User: The target is a BON domain-containing protein from a Gemmataceae bacterium: MTLDTHECRIDPGCQEILDELEARVRNSLGGRLQDFRILRQDGCLILQGRATSYYVKQLAQHHVQACSELPVLANDIEVV
The starting binder is an antibody Fv: VH: EVQLLESGGGLVQPGGSLRLSCAASGFTLSNFQMNWVRQAPGKGLEWVSSIRIFRGSTYYADSVKGRFTISRDNSKNTLYLQMNSLRAEDTAVYYCAGINYLLGMFVWGQGTTVTVSS VL: DIQMTQSPSSLSASVGDRVTITCRSSQRIQDFLNWYQQKPGKAPKLLIFVASGLQSGVPSRFRGSGSETDFTLTISGLQPEDSATYYCQQTFTKLLTFGGGTKVEIK

Predicted starting complex, target first:
């Protein structure tokens, strides 16, 4: 067994947690954030969607980082 | 009404133990990132520990790692800080604080005082 | 570890003045910075989150700005009730480090 570095580990419960987090962000931000997605890539998270303001984009990232054990690699939410 | 209420502080000898409690009302504690923050007399704020929302991963300042344990009991809506091997340097007011960015809620308790002295 | 350096450590200003407090991080932290106000004997109160977001109920004379390593809290039109100690806090890493604080006194 080797020690993992910068790994965002895949775990069946982890995906279920990310799906719940995605749903909570969508429900809380409503129409201010459209098509919100949390993608897993190489053990990290990528955020996607369309936000009505920079603050909405950043609130989503801050909450995801406050909840998730996986690091956010990129915030690709577009401000429209 | 949203409130956090700390308890369990007191006077304890070096090497002793205390358990702090922080009861949440008006919101569900498990939906918040919960923190302990302390302030020594006449000093600034020092982050001590946090517990995350879903999996409850815990993090500690180096000054307390291995001696303090943060935990929560969701059925009692209560956060805890188990403090072992206490030192004089741990003397402080201990605040609990909860953060939820989506709700725009940042809640602080009024603090409980821990004094570590012979 | 990310170190947060606040300056000045204290200042004295008159009612109506524009006051500027700075916070510098040892690493780039995007906009993961909160500002708190603490009055003697009281718990801290959040003023600014996400570097520039004004918390509900906080007067608009408080403004946060900056990103990455250099952040500023500005109070435009200082009021007597703004006498307090102000703290920044980085929230970028799991070790939610506070700055050393800035005490603001009214002349």
């Amino acid at each position: 067994m080797t020690l993992d570095t910068h790994e965002c580990r895949i775990d069946p419960g982890c995906q279920e947690i990310l799906d719940e987090l995605e749903a909570r962000v969508r429900n809380s931000l409503g129409g201010r954030l459209q098509d919100f997605r949390i993608l897993r890539q190489d053990g990290c998270l990528i955020l996607q969607g369309r936000a009505t303001s920079y603050y909405v984009k950043q609130l989503a990232q801050h909450h995801v980082q406050a909840c998730s054990e996986l690091p956010v690699l990129a915030n690709d939410i577009e401000v429209v | 009404e949203v409130q956090l209420l700390e308890s369990g502080g007191g006077l304890v000898q070096p090497g002793g133990s205390l358990r702090l409690s922080c009861a949440a009302s008006g919101f569900t504690l498990s939906n918040f990132q919960m923190n302990w923050v302390r302030q020594a007399p006449g000093k600034g704020l020092e982050w001590v520990s946090s517990i995350r929302i879903f999996r409850g991963s815990t993090y500690y300042a180096d000054s307390v790692k291995g001696r303090f344990t943060i935990s929560r009991d969701n059925s009692k809506n209560t956060l805890y800080l188990q403090m072992n091997s206490l030192r004089a340097e741990d003397t402080a007011v201990y605040y609990c604080a909860g953060i939820n960015y989506l709700l725009g809620m940042f809640v602080w308790g009024q603090g409980t005082t821990v004094t570590v002295s012979s | 570890d990310i170190q947060m350096t606040q300056s000045p450590s204290s200042l004295s200003a008159s009612v109506g003045d524009r006051v500027t407090i700075t916070c510098r991080s040892s690493q780039r932290i995007q906009d993961f910075l909160n500002w708190y106000q603490q009055k003697p004997g009281k718990a801290p109160k959040l003023l600014i989150f996400v570097a520039s977001g004004l918390q509900s109920g906080v007067p608009s004379r408080f403004r946060g700005s900056g990103s990455e390593t250099d952040f500023t809290l500005t109070i435009s039109g200082l009021q007597p009730e703004d006498s307090a100690t102000y703290y920044c806090q980085q929230t970028f890493t799991k070790l939610l480090t506070f700055g050393g604080g800035t005490k603001v006194e009214i002349k």
Where do they meet?

Expert: On a mostly helical surface. Numbering is sequential along each chain; binder residues carry VH or VL, and all others are the target's. VH Phe54 lies against Ile17, Glu20, Leu21, Arg24 and Cys67, while VH Arg55 forms a salt bridge with Asp11. VH Tyr101 covers His62, His63 and Ala66, and VH Leu102 meets Val25, Ser28, Leu29 and His63. VL faces the stretch from Tyr54 to Gln65. All structures and outcomes here are computed predictions, not laboratory measurements.

User: The first step is VH I53S. Keep or toss?

Expert: Toss; predicted binding worsens. In CDR-H2, VH Ile53 rests against Cys67, which serine hardly reaches. VH Arg52 gains contact with Ala66, but that apparently cannot replace the nonpolar packing.

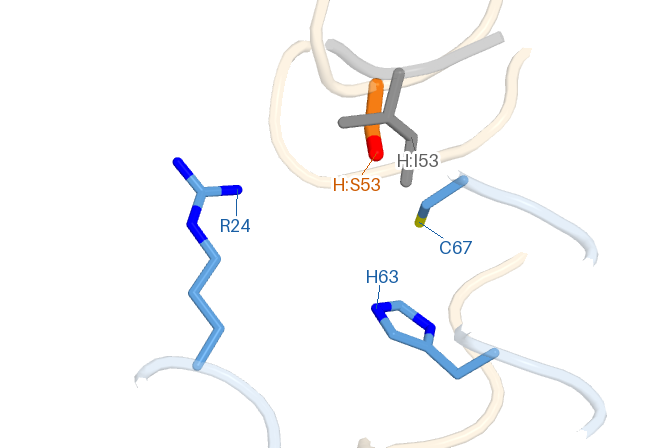
VH I53S near Arg24, His63 and Cys67, with the old side chain gray, the new one orange and target residues blue. These views use one predicted model apiece and draw its polar contacts as dashes; a bond that most other predictions lack is treated as absent in the text.

User: If the current lead, still the starting design, acquires VH F54N/R55N, which way does binding move?

Expert: Sharply downward, by prediction. These CDR-H2 mutations remove the ring lying across Ile17 and Leu21 and the charge paired with Asp11. Small, neutral asparagines probably replace neither. No reliable pose emerges, so their contacts are unknown, and the blame cannot be divided.

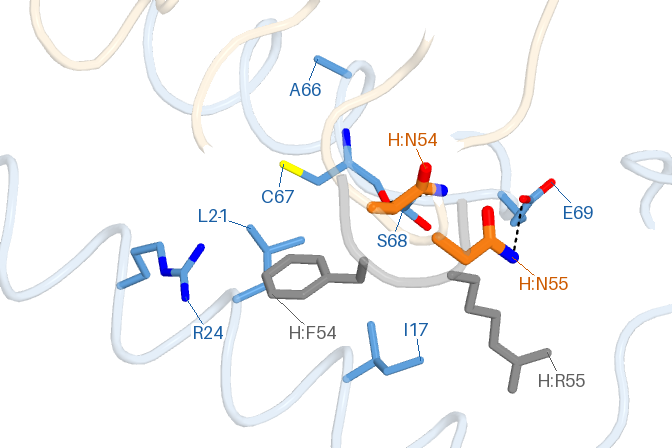
VH F54N/R55N, with target residues including Ile17, Leu21, Arg24 and Glu69.

User: Would VH R52H help or hurt the interaction?

Expert: It is predicted to hurt. VH Arg52 in CDR-H2 only grazes Gln65 through Ser68. Histidine packs against Ala66 and hydrogen-bonds to its backbone, but VH Tyr101 loses contact with His63. That loss, or the missing charge, may outweigh the local gain.

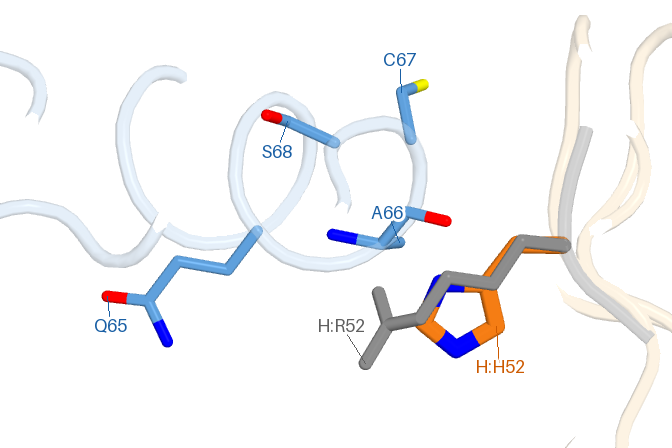
VH R52H beside target Gln65, Ala66, Cys67 and Ser68.

User: Tell me plainly whether VL D31F helps or harms.

Expert: It harms predicted binding badly. VL Asp31 in CDR-L1 hydrogen-bonds to Tyr54 and Gln58. A phenylalanine side chain cannot make those bonds and may crowd this polar patch, though the modelled complex is too uncertain to show where it goes.

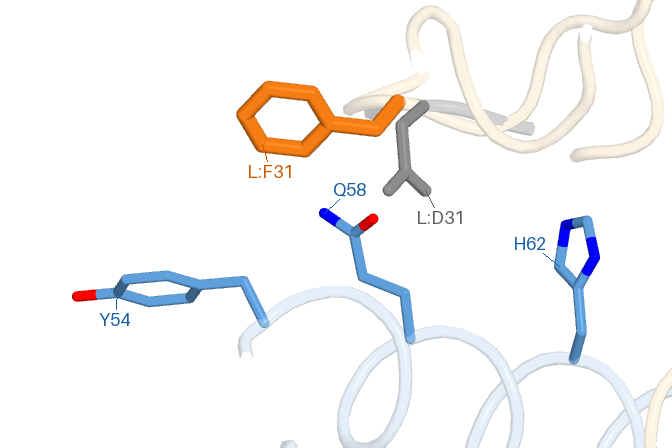
VL D31F beside target Tyr54, Gln58 and His62.

User: VH Q33A/VL S52V: keep or toss?

Expert: Either; predicted binding is about the same, so the lead stands. Alanine in CDR-H1 skims Ala66, as VH Gln33 does. In CDR-L2, valine gives up the hydrogen bonds from VL Ser52 to Tyr55. VL Val50 also loses Gln58, while VH Arg52 gains Ala66. These changes may be minor or may cancel.

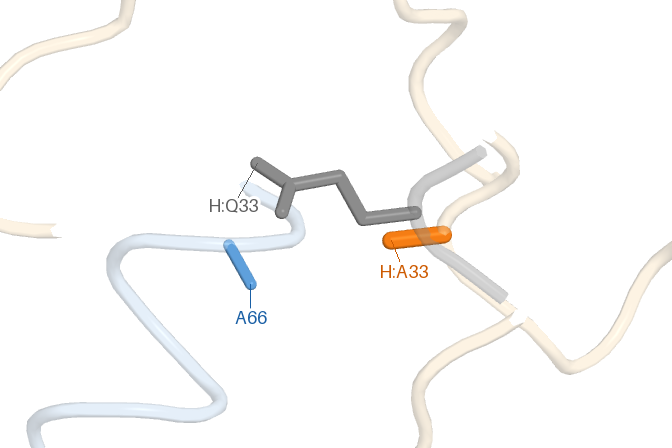
VH Q33A beside target Ala66.

User: Suppose the lead acquires VH F54Y/VL S52G. Where does binding go?

Expert: Downward, in the prediction. Tyrosine retains Leu21 and Cys67 but loses Ile17, Glu20 and Arg24, perhaps because its hydroxyl fits poorly. VL Gly52 keeps only the backbone hydrogen bond to Tyr55, and VH Tyr101 trades His63 and Ala66 for Leu59. Either mutation could be responsible.

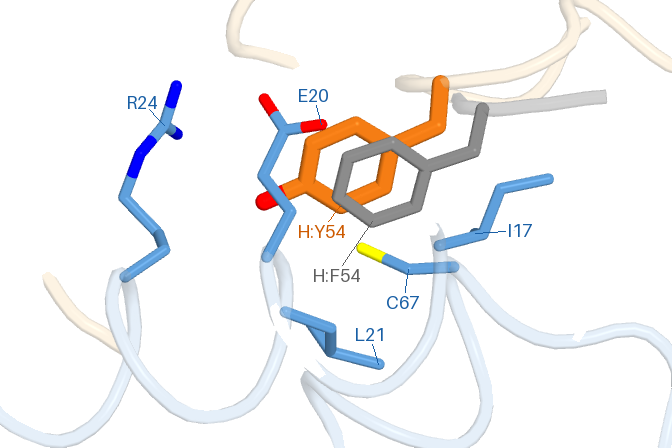
VH F54Y among target Ile17, Glu20, Leu21, Arg24 and Cys67.

User: Does VH G104E help or hurt?

Expert: It helps predicted binding and becomes the current lead. VH Gly104 in CDR-H3 has no stable contact with the target. Glutamate hydrogen-bonds to Tyr55 and lies against Tyr55 and Leu59. The gain plausibly comes from bridging a gap with a side chain that can accept a bond from tyrosine's hydroxyl.

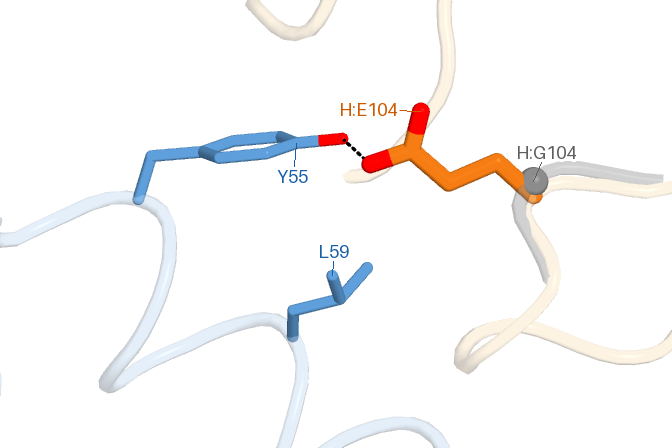
VH G104E beside target Tyr55 and Leu59.

User: Plainly, does VH N31D/I53P help or harm?

Expert: It helps, by prediction, and both mutations join the lead. In CDR-H1, VH Asp31 turns asparagine's hydrogen bond with Arg24 into a salt bridge, while VH Pro53 preserves the packing against Cys67. VH Arg52 gains Cys67 and VH Tyr101 gains a backbone hydrogen bond to His63, although VH Phe54 loses Cys67 and VH Glu104 loses its packing. Charge pairing and a stiffer loop could each contribute.

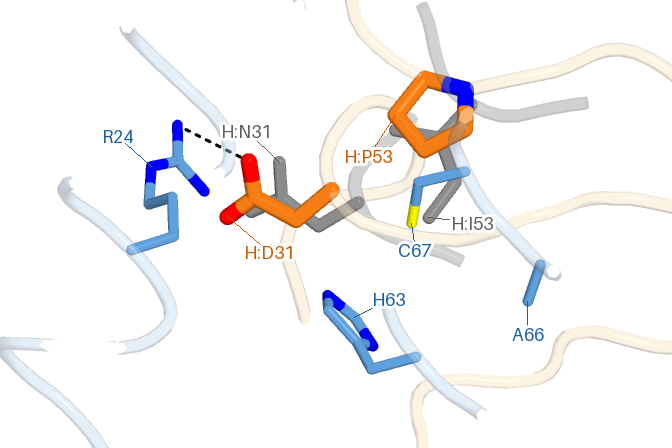
VH N31D/I53P near target Arg24, His63, Ala66 and Cys67.

User: Keep or toss VH Q33F?

Expert: Toss; modelled binding is far worse. In the current lead, VH Gln33 hydrogen-bonds to the backbone of Ala66. Phenylalanine instead meets Leu59 and His62. VH Glu104 regains packing with Tyr55, but VH Arg52 loses Cys67, VH Phe54 loses Leu21, and VH Tyr101 loses its bond to His63. The bulky ring seems to shift the whole fit.

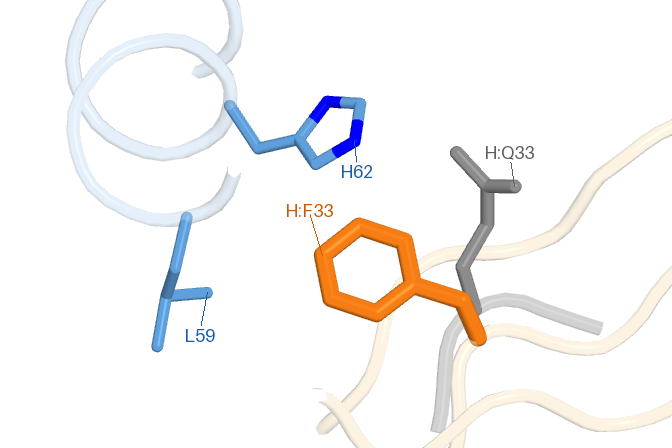
VH Q33F near target Leu59 and His62, with the old binder overlaid on the new pose.

User: With VH R52T/E104K in the lead, which direction would binding move?

Expert: Far downward, according to the prediction. VH Arg52 now bonds to the backbone of Gln65 and Ala66 and rests on Ala66 and Cys67; threonine merely brushes Ala66. VH Lys104 loses glutamate's bond to Tyr55, and VH Tyr101 its bond to His63, though VL Phe49 gains Leu59. Removing both polar anchors probably explains the drop.

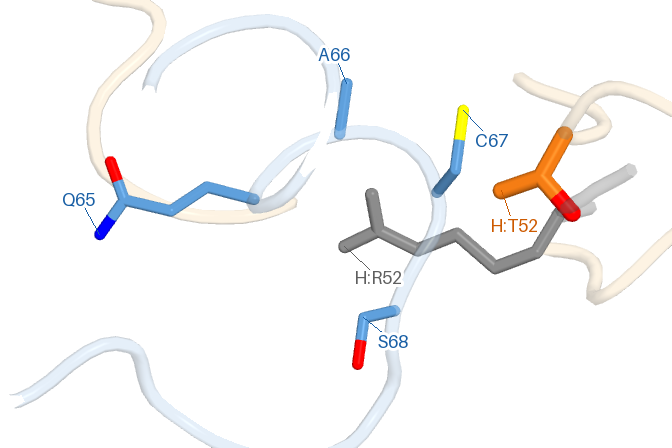
VH R52T beside target Gln65 through Ser68.

User: Would VH F54I/E104K help or hurt?

Expert: It is expected to hurt greatly. Isoleucine keeps phenylalanine's current partners, Ile17, Glu20, Leu21 and Arg24. Lysine touches Tyr55 without glutamate's hydrogen bond, VH Tyr101 loses its bond to His63, and VH Leu102 loses contact with Arg24. VH E104K is suspect because the previous step shares it, but neither step isolates it.

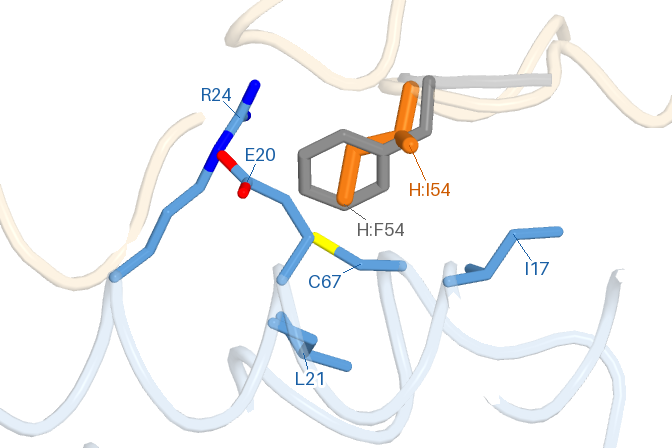
VH F54I among target Ile17, Glu20, Leu21, Arg24 and Cys67.

User: Tell me plainly whether VH R52K/VL G53A helps or harms.

Expert: It helps predicted binding, and both mutations are carried forward. VH Lys52 keeps arginine's backbone bonds to Gln65 and Ala66, adds one to Ser68, and packs against Cys67 and Ser68. Its compact ammonium group may suit these clustered carbonyls at the helix end. In CDR-L2, VL Ala53 reaches Tyr55, where glycine has no lasting contact. Either or both could supply the gain.

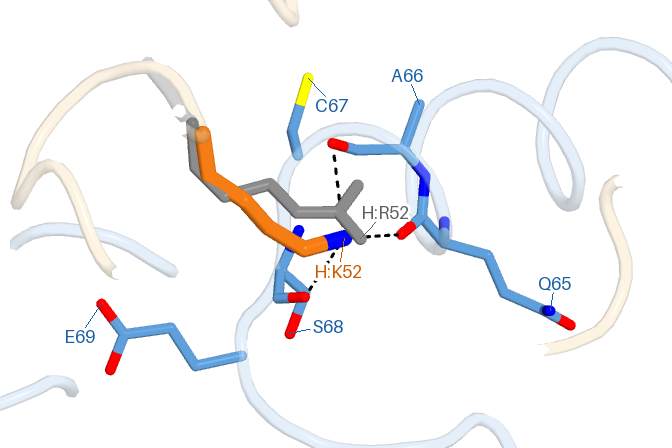
VH R52K beside target Gln65 through Glu69.

User: VH Q33H: keep or toss?

Expert: Either; expected binding hardly changes, and the lead stays. Histidine only skims Ala66, losing glutamine's backbone bond, and VH Ser57 stops packing against Glu69. That bond therefore looks dispensable, suggesting that phenylalanine's problem here is bulk or hydrophobicity.

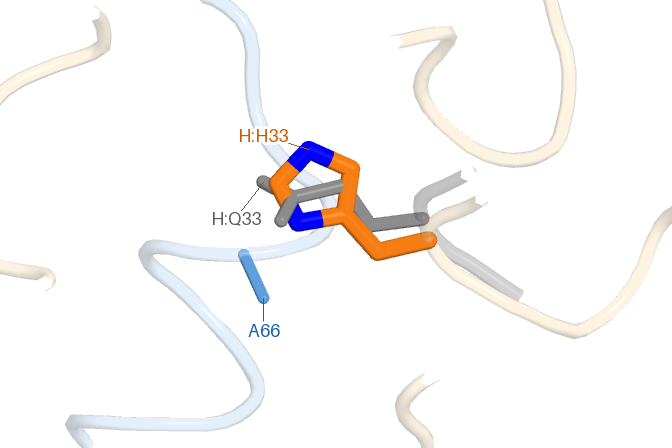
VH Q33H beside target Ala66.

User: If the lead takes on VH R55M/VL F49T, which way does binding go?

Expert: Downward, as modelled. Methionine retains packing with Ile17 and Glu69 but cannot form arginine's salt bridges to Asp11 and Glu69. In the framework, threonine loses the contact VL Phe49 has with Tyr55. VH Gln33 also loses its bond to Ala66. Both the charge and the ring may matter.

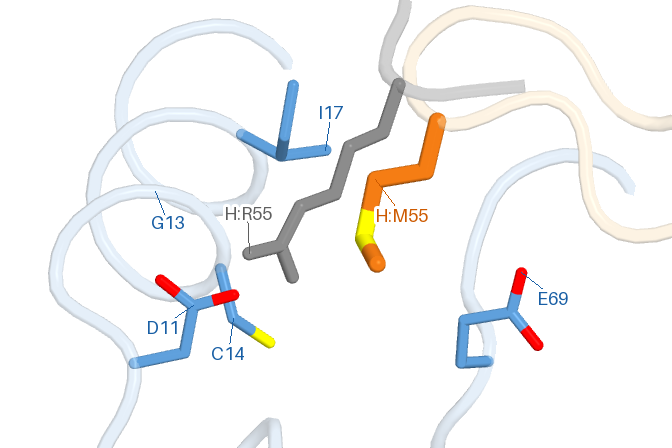
VH R55M near target Asp11, Gly13, Cys14, Ile17 and Glu69.

User: Would VH K52S/VL D31A help or hurt?

Expert: It hurts predicted binding severely. Serine appears too short for lysine's backbone bonds, and alanine drops the hydrogen bonds VL Asp31 now makes with Gln58 and His62. VH Gln33 loses its Ala66 bond, and VH Tyr101 loses Leu59 and His63. New bonds from VL Thr91 to His62 and VL Lys94 to the Gln65 backbone evidently fail to compensate.

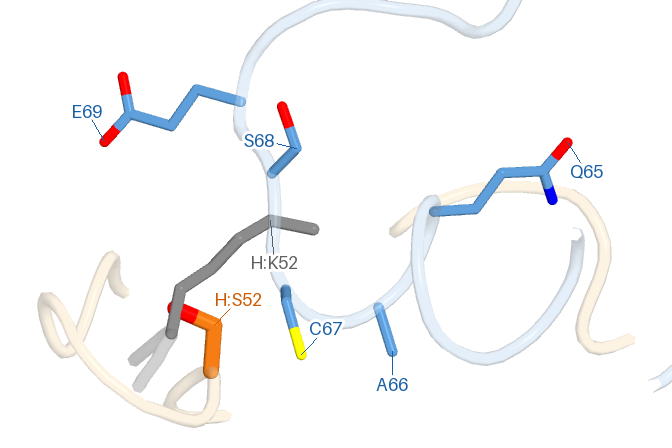
VH K52S beside target Gln65 through Glu69.

User: And plainly, does VH K52S/VL D31S help or harm?

Expert: It harms, again heavily in the prediction. VL Ser31 keeps a hydrogen bond to Gln58 but none to His62, and VH Ser52 just brushes Ala66 and Cys67. The surrounding shifts recur, with VH Glu104 also packing against Tyr55. Retaining the Gln58 bond is not enough, but both positions change, so their shares remain unclear.

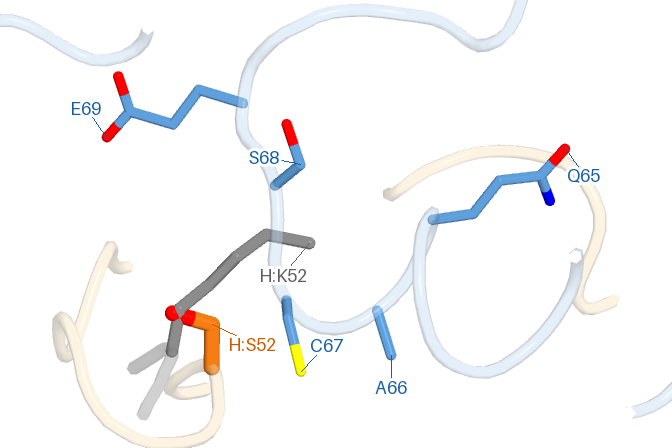
VH K52S with target Gln65, Ala66, Cys67, Ser68 and Glu69.

User: Keep or toss VH D31S/G56Y?

Expert: Either; computed binding stays roughly level, and the lead is unchanged. VH Ser31 scarcely reaches Arg24, losing the salt bridge. In CDR-H2, VH Gly56 grazes Glu69, while tyrosine finds no consistent partner. The contacts show no compensation, so the salt bridge may contribute little.

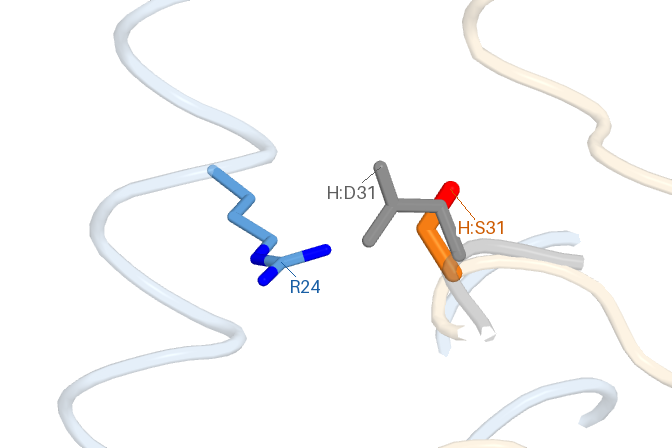
VH D31S beside target Arg24.

User: Which design comes out best overall?

Expert: The one carrying VH N31D/R52K/I53P/G104E and VL G53A. Its predicted binding is far better than the start's, and its interface is modelled with confidence.

Its sequence is: VH: EVQLLESGGGLVQPGGSLRLSCAASGFTLSDFQMNWVRQAPGKGLEWVSSIKPFRGSTYYADSVKGRFTISRDNSKNTLYLQMNSLRAEDTAVYYCAGINYLLEMFVWGQGTTVTVSS VL: DIQMTQSPSSLSASVGDRVTITCRSSQRIQDFLNWYQQKPGKAPKLLIFVASALQSGVPSRFRGSGSETDFTLTISGLQPEDSATYYCQQTFTKLLTFGGGTKVEIK

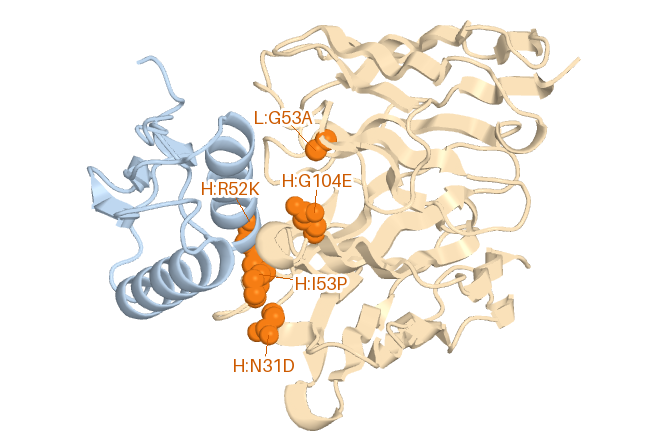
The final complex, with the target pale blue, the binder pale orange and side chains that differ from the start as orange spheres.

User: What does this target want from a binder?

Expert: The predictions favor a nonpolar core with well-placed polar anchors. VH Phe54 covers the Ile17 and Leu21 patch, VH Pro53 meets Cys67, and VH Tyr101, VH Leu102 and VL Phe32 add broad packing, though those three are never varied.

Around that core, they favor lysine at VH 52 for the backbone of Gln65, Ala66 and Ser68, arginine at VH 55 for Asp11 and Glu69, and aspartate at VL 31 for Gln58 and His62. Tyr55 is served by glutamate at VH 104, the only improvement isolated to one mutation, and by nonpolar VL Phe49 and VL Ala53. VH 31, VH 56 and VL 52 appear more tolerant.

The predictions disfavor serine at VH 53, histidine at VH 52, and phenylalanine at VH 33 or VL 31. With less certainty, because the mutations come in pairs, they also argue against short side chains at VH 52, lysine at VH 104, and replacing VH Phe54 or VH Arg55.